# Side-chain changes in a minibinder against an N4-gp56 family major capsid protein

The target was an N4-gp56 family major capsid protein.

Target sequence: MKERIMTMNNFNIQLFAETPLNSTTTMTPEMKTFYEKRLIDQAEPRLVHDQFADYYPVPQNGGKTIEFRKYDSLPKASTPLTEGVTPDGQALNVTTITSDLHQYGGWTPLTDVLQMTAIDNNVVQATRVLASQAGRTMDSITRDVLAGGTNVLYAPKQNADGTETEVKSRKELDKTCTLTPKLFFRAAAQLGAMNADPIGDSYIAIIHPYAAYDLKTCREFIEAHKYADPETMYRGEIGKLGNIRFVETSEAKIWKDTTCPSGLAVFGTLVLGAHAYGVTELEGGGLEHIVKQLGYGDDPLNQRASVGWKGMRAAERLVEQYMVRIESVSSYSENASAN

Starting binder sequence: SDDKADLKLQILFILFMVKSMLKRVKESSGSSGFSPKTKKKLIKLLKKQIEKLEEMLEKLDDDDEDSEELKEEFREMMKSFREQLREIKEEARQ

Predicted starting complex, target first:
């Protein structure tokens, strides 16, 4: 019991209580820049949910908050202009959403640096593992913000007679409530009715592989992809159906708790229009590589180090009407674990 | 390439650590077990190693250099560095 408590607190204290001698042996600006770029480049493939956001830089002065901005539509200008008369200007309606920047991080100790021939690539392997951790951490933060959206559709029950029964809550879902192309066209119609612009040429669906299984076996999906290689634009893209591009990630939301039907996992598929949400960027202080020297006795030749990452992240839904969450089950994995 | 980027990350890390060793050797007093003679030898070795690592970094920025040859050159350089360090430390303990 004492060691468990001391270990958790002592790790945090050790990270902040570095050897005071090393203030003059910090990384050069060039080394820091190279390390950060390497970390970001290896983390970015994990950031599937970030791809479709409005991007905001992290404050350069170390501020602890960020302001996301939402611009409301202007009313229709239906009054014809009068020749020779300049109409009054219109004020933009800007809503500011203030969010706290939260810090995230991880670290690992390295073995003796002079054992390069015995443990080649030690810092390279640690950086790669830390980048994967950072990327998955940052992606899940954005995923959870998006999964909390208020605009929800439930996959309907598929009755034996070919009819559908509407579902109005996650609890009402049953094992027949799988994803269908019709459900995605319904989501796209809802976005269009709300004047949500597409992202590039399409709305974007972010989908878990297990949920996508049911969609991929549908005739409409098969026919759309039967003879064509995908014209992919985004990381994880698996195809297009009408005006919707599908991006697959294992980080897509899964619930399995008391809000779900007994014995069923519920999958959250996100359908997104442009300008629906904002995230902070990784560059410019959003994701940093950390190298710290550890004190080790009186021998100046016995050098040890730790490497880690620190990230600053904020994500916010900006326009609820520009996103739809579809909740369904998967016939492939009815009992998947929650994430 | 990723091979050259990975090697650059390694060399930058080792360069950082060797510079730290040099600084600590220069600042150490005799109670750390090194005579002035041994300290002088160590400073010379560490400075030479820094020079070699910096030359390796310049070669890495040259697109004409083969990454596998640079990896082998790095391994041999580090092996030689470790052997010389060990020799100086053993002489100091006599």
């Amino acid at each position: 019991m004492k060691e468990r408590i001391m270990t958790m607190n002592n790790f945090n204290i050790q990270l902040f209580a570095e050897t005071p001698l090393n203030s003059t042996t910090t990384m050069t600006p060039e080394m820091k820049t190279f390390y950060e770029k390497r970390l970001i480049d290896q983390a970015e493939p994990r950031l599937v949910h970030d791809q479709f956001a409005d991007y905001y830089p992290v404050p350069q002065n170390g501020g602890k908050t960020i302001e996301f901005r939402k611009y409301d539509s202007l009313p229709k200008a239906s009054t014809p202009l009068t020749e020779g008369v300049t109409p009054d200007g219109q004020a933009l309606n800007v809503t500011t959403i203030t969010s706290d920047l939260h810090q995230y991080g991880g670290w690992t100790p390295l073995t003796d640096v002079l054992q390069m021939t015995a443990i080649d690539n030690n810092v390279v392997q640690a950086t790669r593992v830390l980048a994967s951790q950072a990327g998955r951490t940052m992606d899940s933060i954005t995923r959870d913000v998006l999964a909390g959206g208020t605009n929800v559709l439930y996959a309907p029950k598929q009755n034996a007679d070919g009819t559908e029964t509407e579902v109005k809550s996650r609890k009402e879902l049953d094992k027949t409530c799988t994803l269908t192309p019709k459900l995605f066209f319904r989501a796209a119609a809802q976005l269009g009715a709300m004047n949500a612009d597409p992202i590039g040429d399409s709305y974007i669906a972010i989908i878990h592989p297990y949920a996508a299984y049911d969609l991929k076996t549908c005739r409409e999906f098969i026919e759309a992809h039967k003879y064509a290689d995908p014209e992919t634009m985004y990381r994880g893209e698996i195809g297009k159906l009408g005006n919707i591009r599908f991006v697959e990630t294992s980080e897509a939301k899964i619930w399995k708790d008391t809000t779900c039907p007994s014995g069923l996992a519920v999958f959250g598929t996100l359908v997104l229009g442009a300008h629906a949400y904002g995230v902070t960027e990784l560059e410019g202080g959003g994701l940093e590589h950390i190298v710290k020297q550890l004190g080790y006795g009186d021998d100046p030749l016995n050098q040890r180090a730790s490497v880690g990452w620190k990230g600053m992240r904020a994500a916010e839904r900006l326009v609820e009407q520009y996103m739809v969450r579809i909740e369904s089950v998967s016939s492939y994995s009815e009992n998947a674990s929650a994430n | 390439s990723d091979d050259k980027a990975d090697l650059k990350l390694q060399i930058l890390f080792i360069l950082f650590m060797v510079k730290s060793m040099l600084k600590r050797v220069k600042e150490s007093s005799g109670s750390s077990g090194f005579s002035p003679k041994t300290k002088k030898k160590l400073i010379k070795l560490l400075k030479k190693q820094i020079e070699k690592l910096e030359e390796m970094l310049e070669k890495l920025d040259d697109d004409d250099e083969d990454s596998e040859e640079l990896k082998e050159e790095f391994r041999e350089m580090m092996k030689s560095f470790r052997e010389q360090l060990r020799e100086i430390k053993e002489e100091a303990r006599q």

All structures and binding effects described here were computed, and none was measured.

## 1. A5→F + F81→L

In the binder's first helix, A5 rested against target R38, while F81, in the third helix, had no stable contact with the target. The double mutant was predicted to bind worse than its parent, the starting design. F5 reached target F34 as well as R38, but binder L9 lost target V123 and T127. The ring may have displaced the helix, although an effect of L81 on the fold could not be excluded.

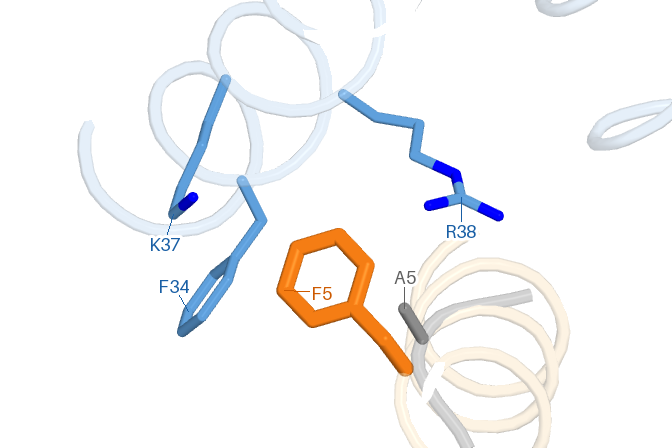
A5→F beside target F34, K37 and R38, with the old side chain gray, the new one orange and target residues blue. The close-ups each come from a single predicted structure, whose polar contacts are dashed; the text counts only contacts that most of the models share.

## 2. K23→R

Binder K23, farther along the first helix, lay against target T25. Arginine left predicted binding essentially unchanged, and the parent was kept. R23 formed hydrogen bonds to target S23 and T25, but such bonds on an exposed loop may do little more than replace those to water.

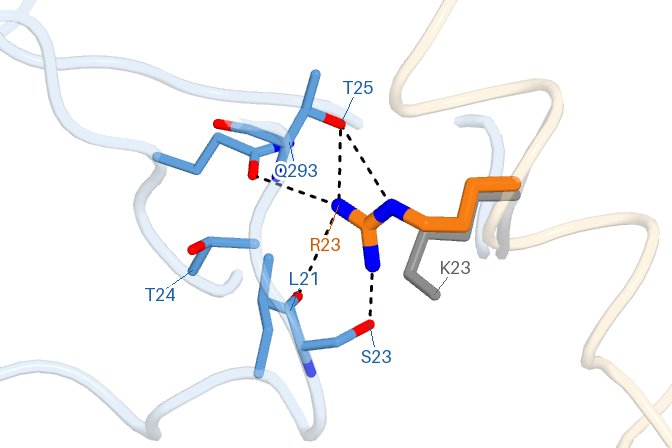
K23→R with target S23, T24 and T25.

## 3. R24→K

The neighbouring binder residue, R24, touched target P300 and Q303. The predicted effect of lysine was neutral, so it was not adopted. K24 met the same residues, suggesting that either long, basic side chain could serve.

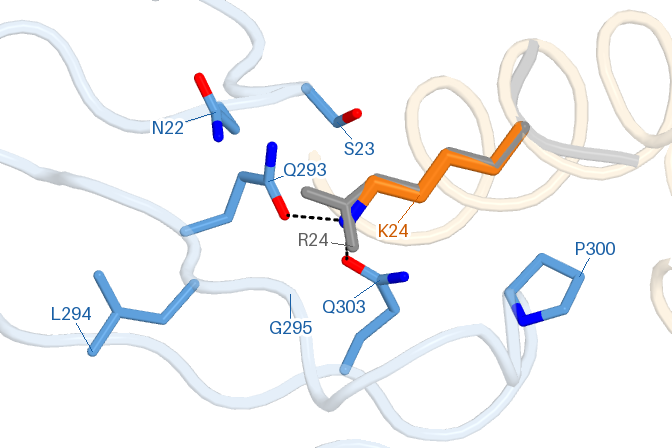
R24→K near target Q293, P300 and Q303.

## 4. D6→Y + F13→W

Binder D6 formed a salt bridge with target R38 and touched V124. F13, midway along the same helix, sat among target L110, V123, V291 and A305. Together the mutations were predicted to bind far more weakly and were discarded. Y6 gave up the salt bridge and only grazed target F34, while W13 met M31 but lost L110 and A305. Either the missing charge or an oversized ring could have been responsible.

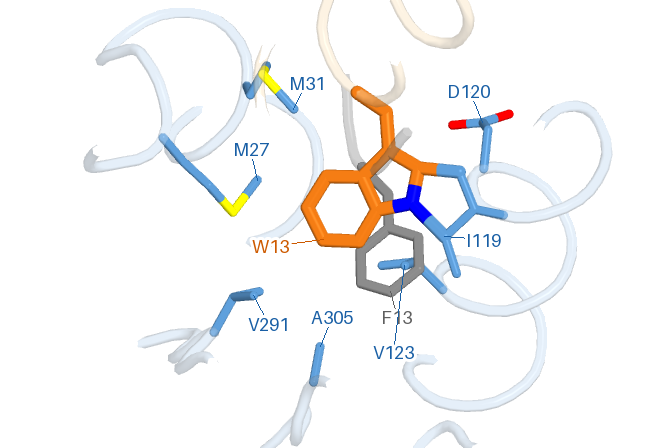
F13→W among target M31, V123, V291 and A305.

## 5. L46→M + R82→L

L46, in the binder's second helix, just brushed target L301, and R82, in the third, hydrogen-bonded to target T117. This variant was predicted to bind about as well as the parent, which stayed. M46 remained marginal, and L82 settled against target L114 and Q115. Nonpolar contact may have compensated for the lost hydrogen bond.

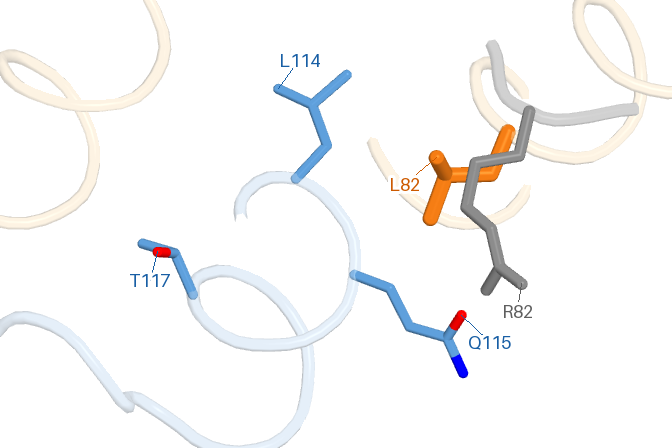
R82→L with target L114, Q115 and T117.

## 6. M21→F

Binder M21, in the first helix, contacted target V113, L114, L301 and Q303. With phenylalanine there, the design was predicted to bind better and became the parent. F21 lay against target Y296, P300 and Q303, while elsewhere binder D6 gained a salt bridge to target R128. A flat, rigid ring probably suited this loop, since aromatic side chains pair well with proline and tyrosine.

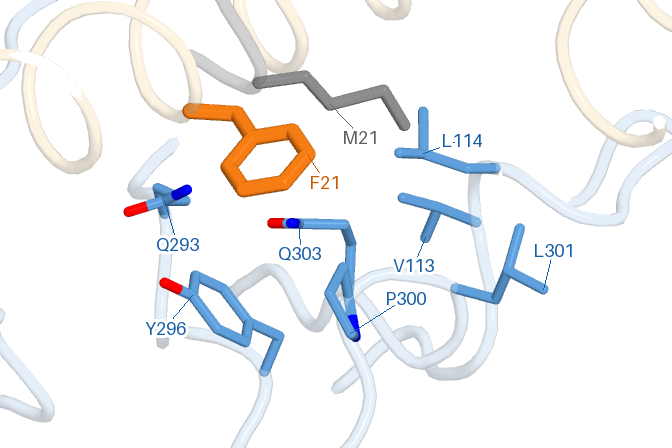
M21→F with target V113, L114, Y296, P300, L301 and Q303.

## 7. D6→N + L12→I

In the new parent, binder D6 paired with target R38 and R128, and L12 touched target M31, F34 and Y35. The predicted effect was strongly negative, and both mutations were dropped. N6 hydrogen-bonded to R38 but could form no salt bridge, whereas I12 kept the leucine's partners and added target M27. Loss of the acid, shared with round 4, was a plausible cause, but isoleucine's branching near the backbone could also have strained the helix.

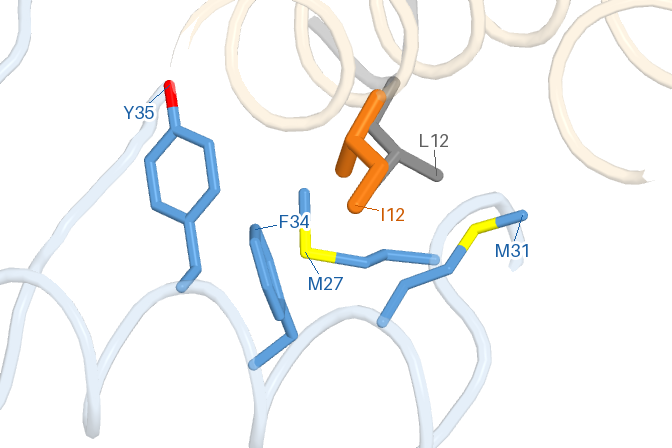
L12→I against target M27, M31, F34 and Y35.

## 8. F13→H

Binder F13 now occupied a hydrophobic pocket of target L110, V113, V123, V291 and A305. The histidine variant was predicted to bind more weakly and was set aside. H13 retained L110 and V123 but no longer reached the rest. The smaller, polar ring probably filled the pocket poorly and was costly to bury.

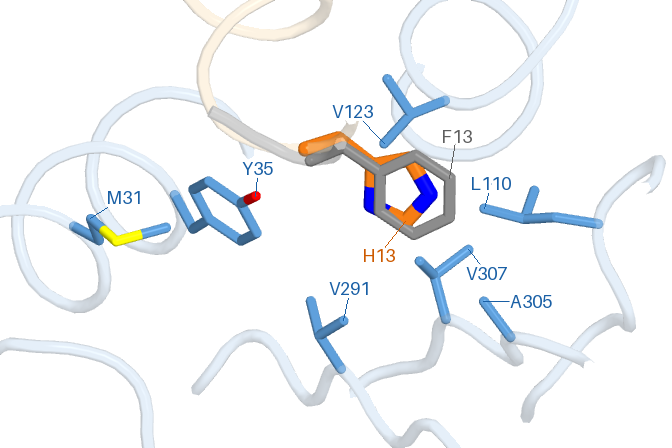
F13→H among target L110, V123, V291 and A305.

## 9. R82→F

Binder R82 ran along target L114 and Q115 and hydrogen-bonded to the backbone of M116. Phenylalanine was predicted to bind much worse, leaving the parent in place. F82 added target A118 but could not make the hydrogen bond, and binder F13 and F81 lost target L110 and L114, respectively. Since leucine had been tolerated in round 5, albeit in another background, the ring's bulk seemed a likelier cause than the lost bond alone.

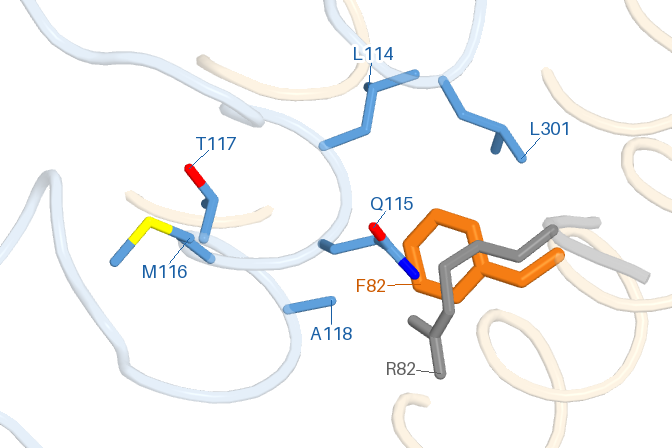
R82→F beside target L114, Q115, M116 and A118.

## 10. K8→I

K8, early in the binder's first helix, leaned on target F34. Isoleucine had a negative predicted effect and was not kept. I8 still touched F34, so the contacts offered no explanation.

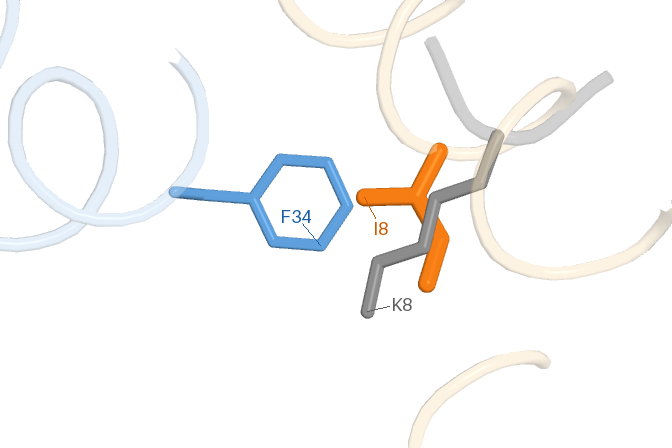
K8→I next to target F34.

## 11. R24→S

In this parent, binder R24 lay against target Q293 and Y296. Shortening it to serine made no appreciable difference to predicted binding, and arginine was retained. S24 hydrogen-bonded to Y296. Taken with round 3, this suggested that neither length nor charge was essential here.

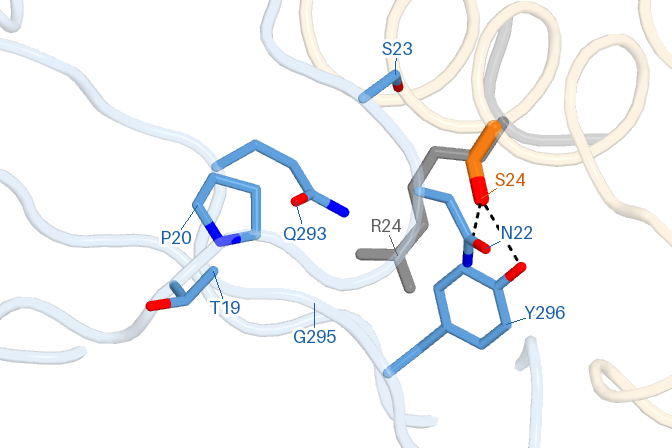
R24→S near target Q293, G295 and Y296.

## 12. L9→K + R82→S

Binder L9 nestled among target Y35, R38, V123, V124 and T127, while R82 held the target stretch from L114 to M116. The pair was predicted to bind far worse and was abandoned. The complex could not be modelled reliably, so new contacts were unknown. Lysine would have brought a positive charge into a largely nonpolar site beside R38, and serine would have covered little surface, but their effects could not be separated.

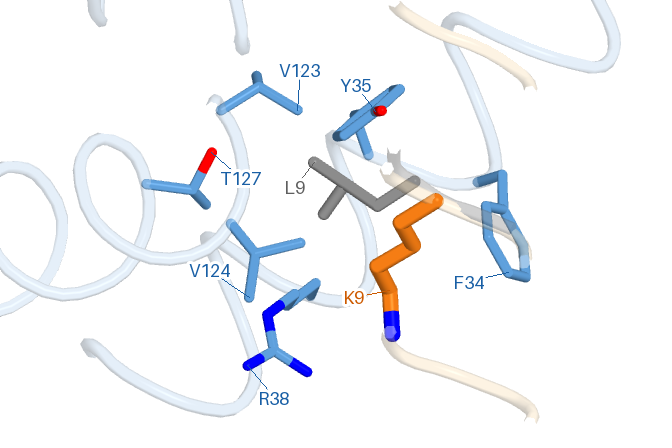
L9→K with target Y35, R38, V123, V124 and T127.

## 13. L9→M + L12→M

Binder L9 and L12, about a helical turn apart, shared target Y35, with L9 extending toward V123 and T127 and L12 toward M31 and F34. The double mutant was predicted to bind more tightly and replaced the parent. M9 gained target F34 and gave up V123, while M12 added target E30. Flexible, unbranched side chains may have followed the target helix more closely, though neither mutation was tried alone.

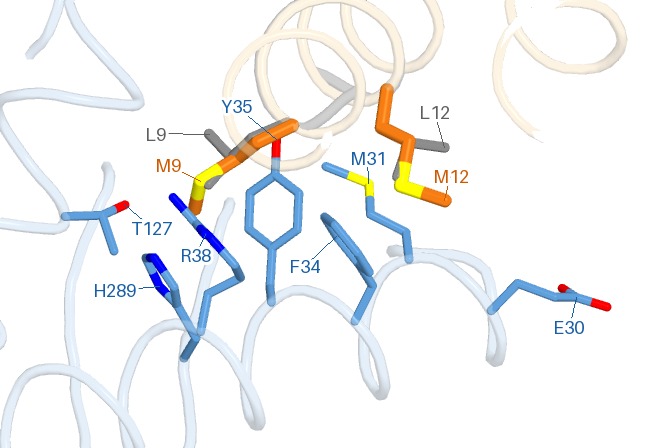
L9→M + L12→M along target E30, M31, F34, Y35 and R38.

## 14. K8→M

Binder K8, now beside the methionines, still rested on target F34. For methionine at this position, the predicted effect was large and negative, so lysine stayed. M8 kept the F34 contact, but binder Q10, F13 and F16 lost target V124, V113 and K292, respectively. These shifts did not clearly explain the size of the effect, although round 10 also hinted that lysine's charge or polarity mattered.

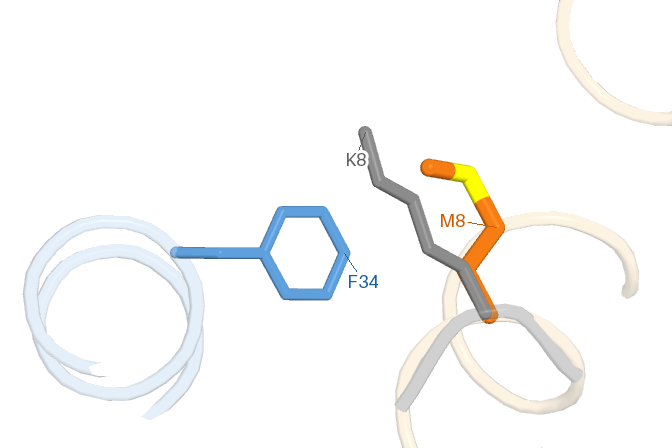
K8→M next to target F34.

## 15. K23→M

Binder K23 touched target S23 in the current parent. The methionine variant was predicted to bind much as before and was not carried forward. M23 only skimmed target T25. As in round 2, this position appeared to contribute little.

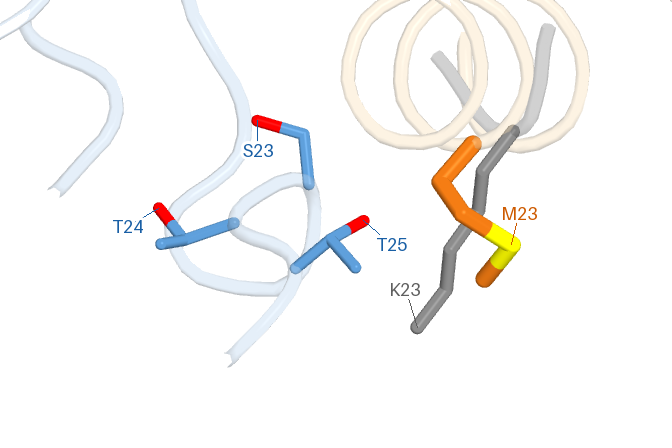
K23→M with target S23, T24 and T25.

## 16. S20→N

S20, in the binder's first helix, hydrogen-bonded to target T25 and touched Q293. Asparagine produced no clear change in predicted binding, and the parent stood. N20 kept Q293 but lost the hydrogen bond, which was therefore probably dispensable.

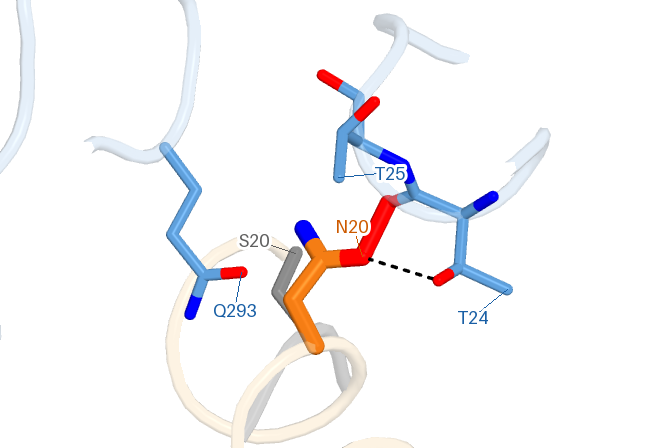
S20→N near target T24, T25 and Q293.

## The resulting design and the target's preferences

The best design carried L9→M + L12→M + M21→F. It had a confidently modelled interface and was predicted to bind better than the starting design.

Final binder sequence: SDDKADLKMQIMFILFMVKSFLKRVKESSGSSGFSPKTKKKLIKLLKKQIEKLEEMLEKLDDDDEDSEELKEEFREMMKSFREQLREIKEEARQ

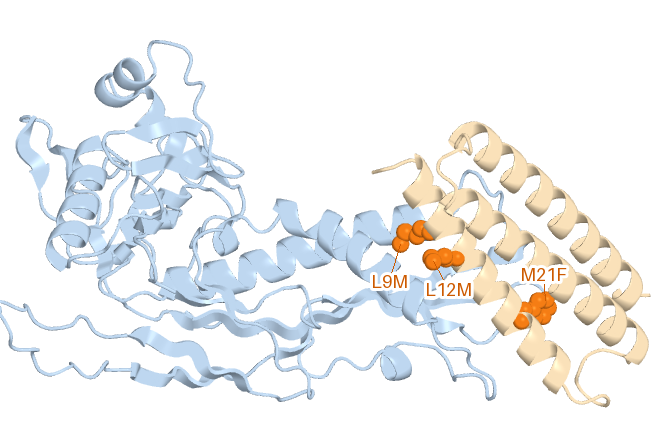
The whole final complex, with the target pale blue, the binder pale orange and side chains that differ from the start as orange spheres.

The predictions favored a hydrophobic face on the binder's first helix. Methionines at 9 and 12, supported only as a pair, covered the target helix around F34 and Y35. Phenylalanine at 13 filled the pocket around target L110, V123 and V291, and phenylalanine at 21 suited the loop around target P300. Binder F16 and M17 completed this face but were never varied.

Around that core, the predictions favored keeping binder K8 beside target F34 and R82 along target L114 to M116, although leucine at 82 was tolerated in an earlier background. They also favored retaining the acidic D6 opposite target R38, though it was only changed alongside other residues. Binder positions 20, 23 and 24 accepted the substitutions tried, and new hydrogen bonds there brought no predicted gain.

The clearest changes to avoid, according to the predictions, were histidine at 13, phenylalanine at 82, and isoleucine or methionine at 8. Phenylalanine at 5, leucine at 81, lysine at 9, isoleucine at 12, tryptophan at 13 and serine at 82 were also suspect, but only as members of unfavorable pairs.